Shaping a nanobody against a DUF427 domain-containing protein

How do you grip a surface that is partly greasy and partly polar? This site on a DUF427 domain-containing protein sets aromatic rings and leucines beside loops with charged side chains and exposed backbone. A binder has to cover the former while compensating for any water it strips from the latter. All structures and binding outcomes here are predictions from modeled complexes, not measurements.

Target sequence: MNQQSTRHSASDHPIVIHRHRARVTVRVGSQIVADTCKALTVHEATLPLALYIPREDVNMALLERSIHRTHCPYKGDAHYYSTFADGTWLDNVAWTYETPLPQVAQIKGHLSFYPDRIDEIIEEPFA

Starting nanobody: QVQLVESGGGLVQAGGSLRLSCAASGRTFSIRLMAWFRQAPGKEREFVAAVMRSGTTFYADSVKGRFTISRDNAKNTVFLQMNSLKPEDTAVYYCAATLATTSTPTPVGPYYWGQGTQVTVSS

Predicted structure:
């Protein structure tokens, strides 16, 4: 394990976080919304793998904060972002935990995108 | 419950300018994006310009450099300054708004629409 990987909630809801070993680019319409070499991979229980992208590598001007909020008992309170592309408003395409619970503190300051709500997530493994 | 009322349409010669306004009333606190669409006779409604609550703007390629969208959040009003008008800009222009939602509808959130204002550009 050559990246920092931490195991959180080891009982019946395991969460493992490590540095993602690829450049990650997120595209919505003709716009690149995110481009990072510092993404985190979050493996959570039986959920699909999620990529968490540092906020500084997201073009936040293209996103608008939604009033939609959810609560995860393992990660905390999530806030959501919407975007606009090609004449279409796209609701709640990304989420973030602004005050994550301590066991997942690493995801603070990161956004994650729903792959089925945006056009493309491109990964380029490090050479 | 948002009501949108457009104004400022009319007849103008090619090369001229018009300024459209759209005033929102009702649950205006919930408004996020405000936009202009247009529909020419026999054509589908098409996107023209949009502006987020934050001020971020979006334009269709056909109007970039000629049209400017802006909004006044305190008055819940969106404007479309249309310069260098061409006969192909002739259409009914519709104001549209999206509201904040507590659900996750995808890919398109609900739009509220005005009744439209006619813009006719003569050659």
């Amino acid at each position: 394990m050559n990246q920092q990987s931490t195991r959180h909630s080891a009982s019946d809801h395991p969460i493992v976080i490590h540095r993602h070993r690829a450049r990650v680019t997120v595209r919505v319409g003709s716009q690149i919304v995110a481009d990072t070499c510092k993404a985190l991979t979050v493996h959570e229980a039986t959920l699909p793998l999620a990529l968490y992208i540092p906020r500084e590598d997201v073009n936040m001007a293209l996103l608008e904060r939604s009033i939609h909020r959810t609560h995860c008992p393992y990660k905390g309170d999530a806030h959501y972002y919407s975007t606009f592309a090609d004449g279409t408003w796209l609701d709640n395409v990304a989420w973030t935990y602004e005050t994550p619970l301590p066991q997942v503190a690493q995801i603070k300051g990161h956004l994650s995108f729903y792959p089925d709500r945006i056009d493309e997530i491109i990964e380029e493994p490090f050479a | 419950q948002v009501q949108l009322v457009e104004s400022g349409g009319g007849l103008v010669q090619a090369g001229g300018s018009l300024r459209l306004s759209c005033a929102a009333s009702g649950r205006t606190f919930s408004i996020r994006l405000m936009a202009w669409f247009r529909q020419a006779p026999g054509k589908e409604r098409e996107f023209v310009a949009a502006v987020m609550r934050s001020g971020t703007t979006f334009y269709a390629d056909s109007v970039k450099g000629r049209f400017t969208i802006s909004r006044d959040n305190a008055k819940n009003t969106v404007f479309l300054q249309m310069n260098s008008l061409k006969p192909e800009d002739t259409a009914v222009y519709y104001c549209a708004a999206t509201l904040a939602t507590t659900s996750t509808p995808t890919p398109v959130g609900p739009y509220y629409w005005g009744q439209g204002t006619q813009v006719t550009v003569s050659s």

Numbering runs sequentially along each chain, not by an antibody scheme. At the start, binder L33, F47, A50 and F58 surround target F84, while binder L33, M52, T98 and Y111 meet target W89. Each trial makes swaps in the baseline, the best binder so far, which changes only when beaten.

Q: True or false: T101N, P105R and Y111V would boost predicted affinity.

A: False; predicted affinity goes down. In CDR3, binder Y111 rests against target W89 and hydrogen-bonds to its backbone, whereas neither V111 nor N101 holds a steady contact. Binder R105 brings a positive charge beside target R117, plausibly causing repulsion. The loop's backbone hydrogen bond with target W89 also shifts from binder G109 to V108.

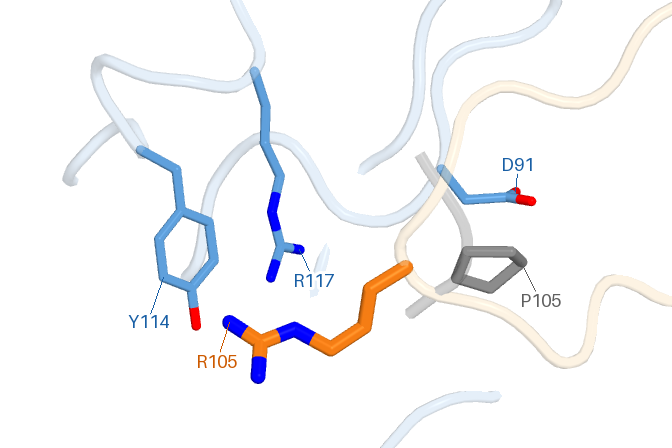
P105R near target D91, Y114 and R117, with the old side chain gray, the new one orange and target residues blue. Only one of the repeated predictions is pictured each time, with dashes for its possible hydrogen bonds; the text goes by what most predictions agree on, which may be fewer bonds.

Q: Are T102H, T106E and G109I an upgrade over the baseline?

A: No, they are a large predicted downgrade. In the baseline's CDR3, T102 touches target I67 and bonds through its backbone to target H68, while binder G109 pairs with the backbone of target W89. Binder T106 grazes target D91, so glutamate there might be repelled, but the variant has no reliable pose to check.

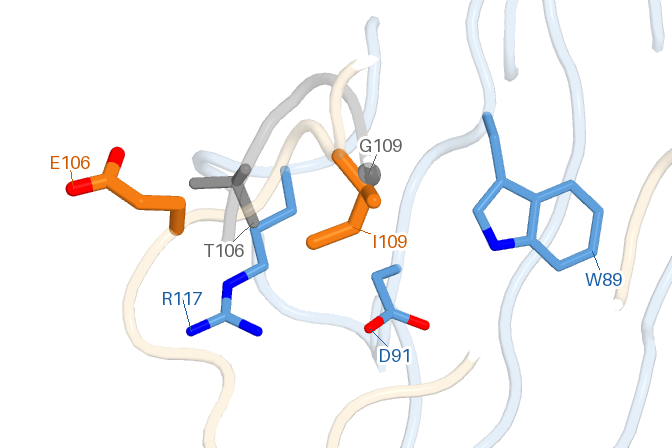
G109I and T106E with target W89, D91 and R117.

Q: Are R53S, T56G and Y111S expected to increase affinity?

A: No; a large decrease is expected. In CDR2, R53 only brushes target E64, but T56 hydrogen-bonds to the backbone of target A61. Glycine lacks that hydroxyl, and binder S111 lacks the ring that covers target W89. These losses may add up, though the variant cannot be placed confidently.

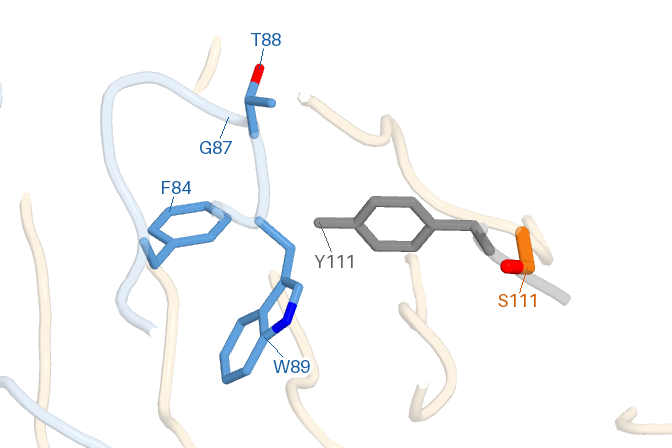
Y111S with target F84, G87, T88 and W89.

Q: Do F58W, T102Y and P107V make the association less stable?

A: Yes, it is predicted to be far less stable. F58 in CDR2 lies against target F84; in CDR3, T102 meets target I67 and P107 skims target T88 through D91. Larger rings might crowd the first two contacts, but no dependable pose emerges.

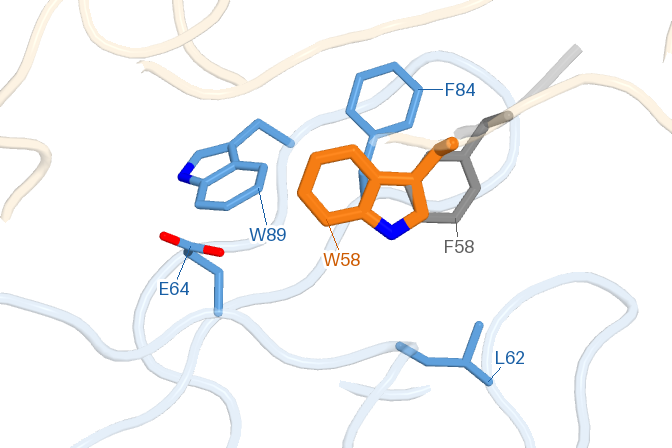
F58W with target L62, E64, F84 and W89.

Q: Is the S103R, V108L and G109M variant better, worse or the same as the baseline?

A: Worse, by prediction. Binder R103 gains a backbone hydrogen bond to target N92, and binder L108 keeps the contact with target T88. Binder M109 leans on target W89 and D91, but the backbone bond made by glycine disappears, as does the hold of binder Y111 on target W89. The gains apparently fail to cover these losses.

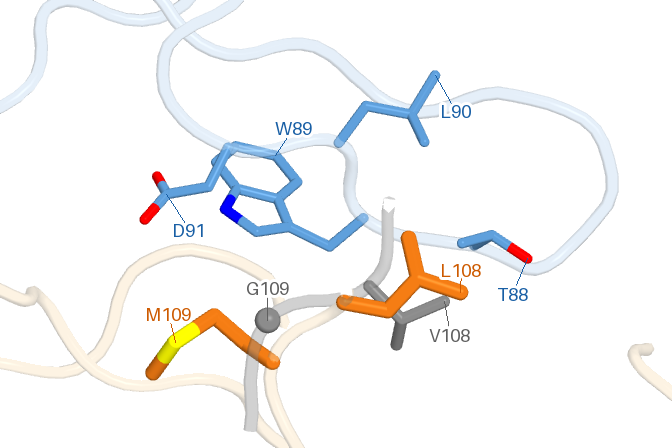
V108L and G109M with target T88, W89, L90 and D91.

Q: True or false: A50V, R53K and Y111N would raise modeled affinity.

A: False; modeled affinity falls sharply. A50 in CDR2 sits against target F84, where valine may lack room. Binder K53 keeps the positive charge, while N111 gives up the ring beside target W89. With the pose uncertain, the effects cannot be separated.

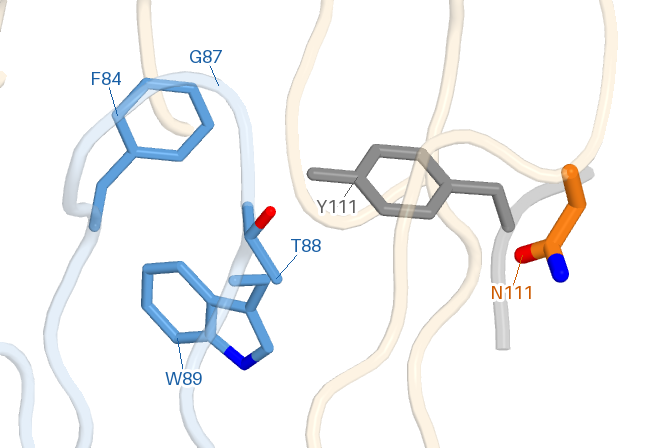
Y111N with target F84, G87, T88 and W89.

Q: Are F58Y, T101I and Y111H an upgrade for binding?

A: No, the prediction is a steep downgrade. Binder Y58 adds a hydroxyl to a nonpolar contact with target F84, binder I101 removes one near the polar target residues S66 and D91, and binder H111 offers target W89 a smaller ring. Each is a possible mismatch, though no trustworthy pose shows it.

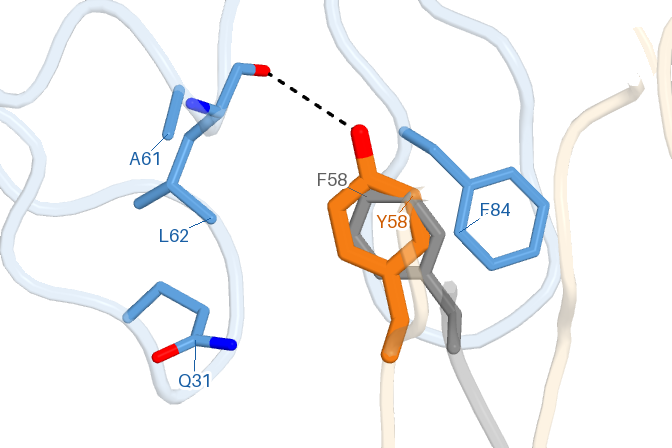
F58Y with target Q31, A61, L62 and F84.

Q: Should F58Y, S103G and T104G be expected to increase affinity?

A: No; a large drop is expected. In CDR3, S103 and T104 only graze target H68, with T104 also near target N92. The variant's placement is unresolved, but two glycines could loosen the loop, and tyrosine again alters the ring facing target F84.

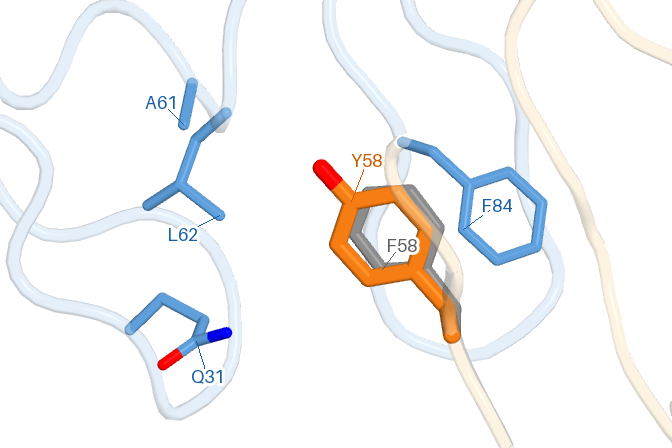
F58Y, laid onto the earlier design's pose, with target Q31, A61, L62 and F84.

Q: Do R53S, F58R and Y111F destabilize the complex?

A: Yes, the predicted complex is much less stable. Binder S53 shortens the side chain near target E64, and binder F111 drops the hydroxyl that can bond to target W89. Binder R58 puts a charge where a ring meets target F84, which is probably costly, although the pose is unreliable.

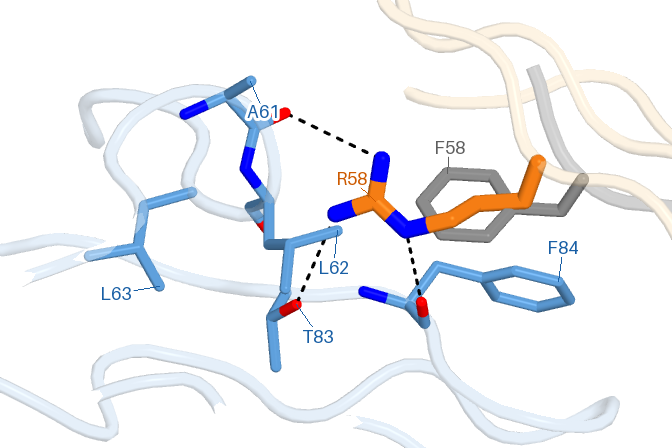
F58R with target A61, L62, L63, T83 and F84.

Q: Can you tell me whether M52L, T56F and G109N leave binding better, worse or the same?

A: Better, by prediction, and all three swaps enter the baseline. Binder F56 trades threonine's hydrogen bond for contact with target Q31, A61 and L62, while binder S54 now bonds to the backbone of target A61. Binder L52 retains target E64 and W89, exchanging target L63 and T83 for L62. Binder N109 loses the backbone bond to target W89, and binder Y111 stops resting on that residue. Better coverage of the target's nonpolar A61 and L62 plausibly outweighs the losses, though no swap is tested alone.

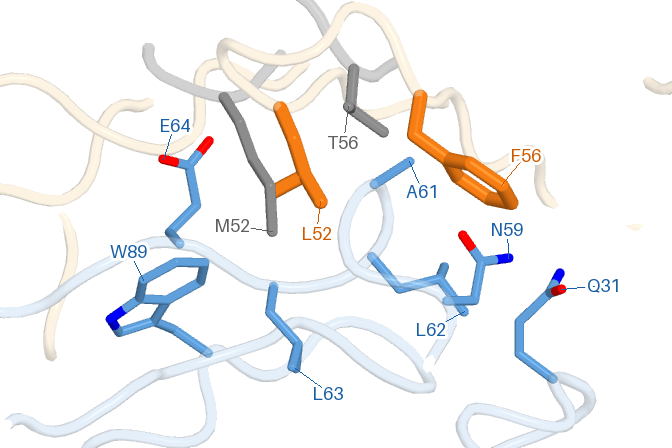
M52L and T56F with target Q31, A61, L62, E64 and W89.

Q: True or false: G55E, F58Y and T102P would boost computed affinity.

A: False; computed affinity drops steeply. G55 in CDR2 has no steady contact, binder F58 now touches target L62 and F84, and binder T102 holds target I67 and H68. Replacing glycine might strain the loop, or tyrosine might suit its greasy neighbors poorly. No firm pose settles the matter.

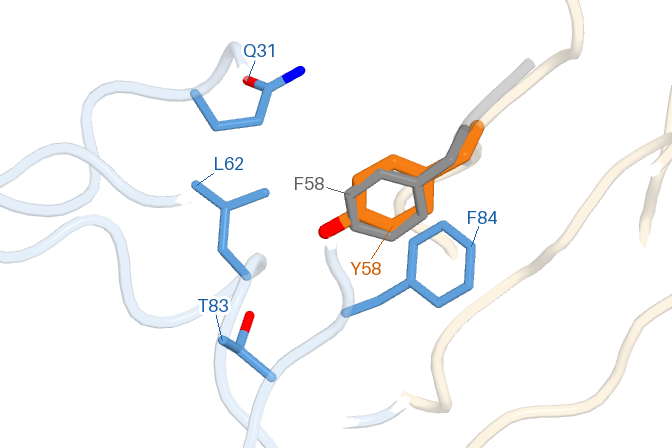
F58Y with target Q31, L62, T83 and F84.

Q: Are F58Y, T98K and T104P an upgrade on the baseline?

A: No, they are a major predicted downgrade. In the baseline's CDR3, T98 touches target W89 and T104 skims target D91 and N92. The variant has no convincing pose, like every F58Y variant so far. That casts suspicion on the added hydroxyl without isolating it.

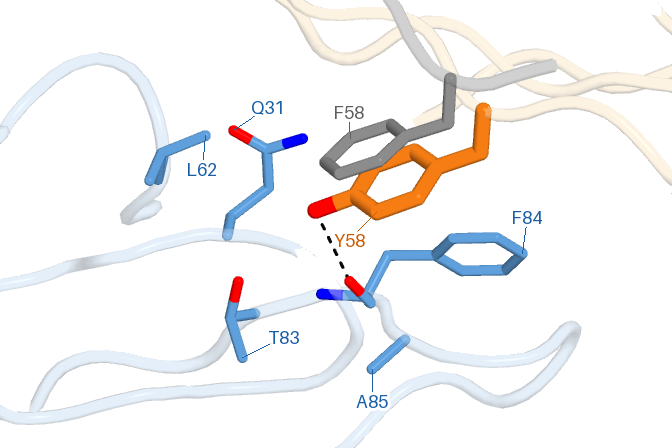
F58Y with target Q31, L62, T83, F84 and A85.

Q: Are R32K, R53P and P105L expected to strengthen binding?

A: No; much weaker binding is expected. R32 in CDR1 spans target E64 and W89 and bonds to the backbone of target R65. Binder R53 bonds through its backbone to target E64, while binder P105 hardly reaches the target. Lysine may not match arginine's reach, and proline lacks a backbone NH to donate, but the new geometry is uncertain.

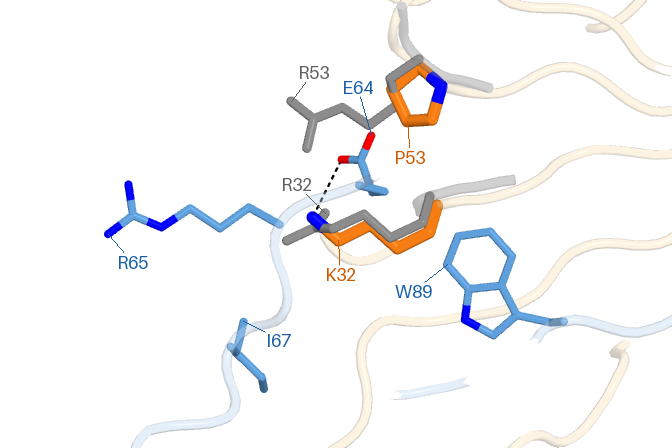
R32K and R53P with target E64, R65, I67 and W89.

Q: Do T98K, T102P and T104P make the association less stable?

A: No, it is predicted to become more stable, and all three swaps join the baseline. Binder K98 keeps the contact with target W89, though binder L52 loses it. The prolines only brush the target, and position 102 gives up its bond to target H68. Instead, binder T101 pairs with the backbone of target I67, and binder R32 gains a salt bridge with target E64. The prolines may stiffen CDR3 in a useful shape. Each of these swaps also appears in a losing trial with F58Y, deepening the suspicion of tyrosine there.

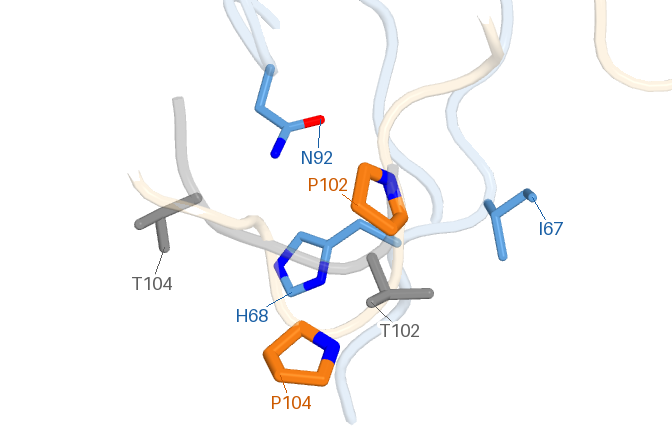
T102P and T104P with target I67, H68 and N92.

Q: Is the F56Q, A100G and Y111W variant better, worse or the same for binding?

A: Far worse, by prediction. Binder Q56 replaces the ring covering target Q31, A61 and L62, and binder G100 lacks the methyl touching target I67. Binder W111 enlarges a residue now only marginally in contact. Lost nonpolar contact is a reasonable guess in the absence of a secure pose.

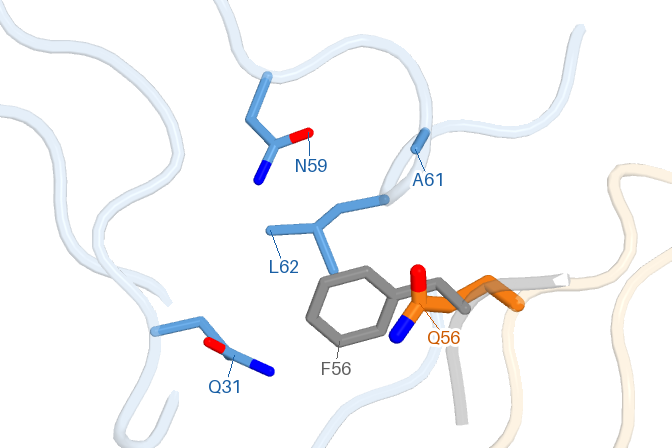
F56Q with target Q31, N59, A61 and L62.

Q: True or false: A50D, R53S and Y111N would improve predicted affinity.

A: False; predicted affinity goes far down. Binder D50 would put a charge against target F84, probably at a high cost in lost hydration. Binder S53 shortens a side chain lying on target E64, and binder N111 removes a ring near target W89. The pose is too uncertain to apportion blame.

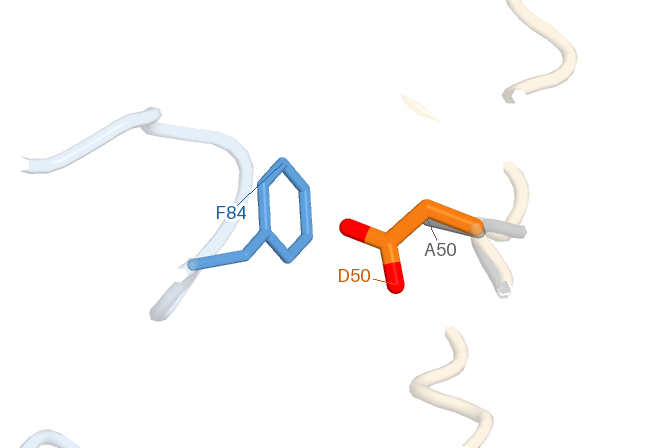
A50D, laid onto the earlier design's pose, with target F84.

The best design overall carries M52L, T56F, T98K, T102P, T104P and G109N. It is predicted to bind far better than the start, with a confidently modeled interface.

Final sequence: QVQLVESGGGLVQAGGSLRLSCAASGRTFSIRLMAWFRQAPGKEREFVAAVLRSGFTFYADSVKGRFTISRDNAKNTVFLQMNSLKPEDTAVYYCAAKLATPSPPTPVNPYYWGQGTQVTVSS

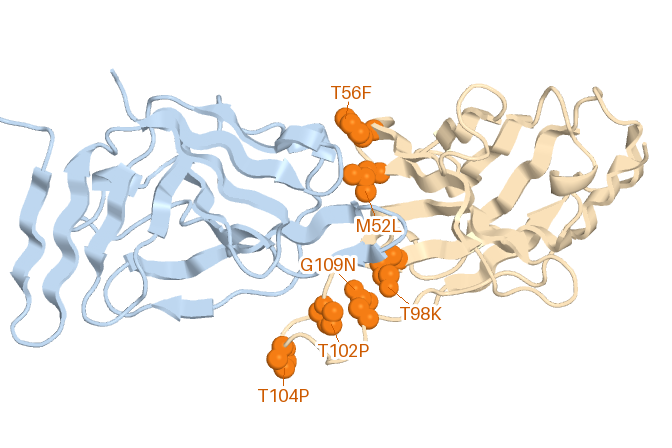
The whole final complex, with the target pale blue, the binder pale orange and side chains that differ from the start as orange spheres.

The predictions favor a nonpolar cover for target F84, W89 and L62, built from binder L33, F47, a small A50, L52 and phenylalanines at 56 and 58, with binder K98 also lying against target W89. Around it, they favor binder R32 and R53 at target E64, and hydrogen bonds from binder S54 to target A61 and from binder N109 to target D91. In CDR3, they favor a proline-rich loop that presents A100, T101 and S103 to the target's S66 through R69.

Because swaps always come in groups, the warnings are inferences. The predictions disfavor added polarity or bulk at binder positions 50 and 58, replacing binder R32, R53 or Y111, giving up the ring of binder F56, and placing like charges beside target R117 or D91.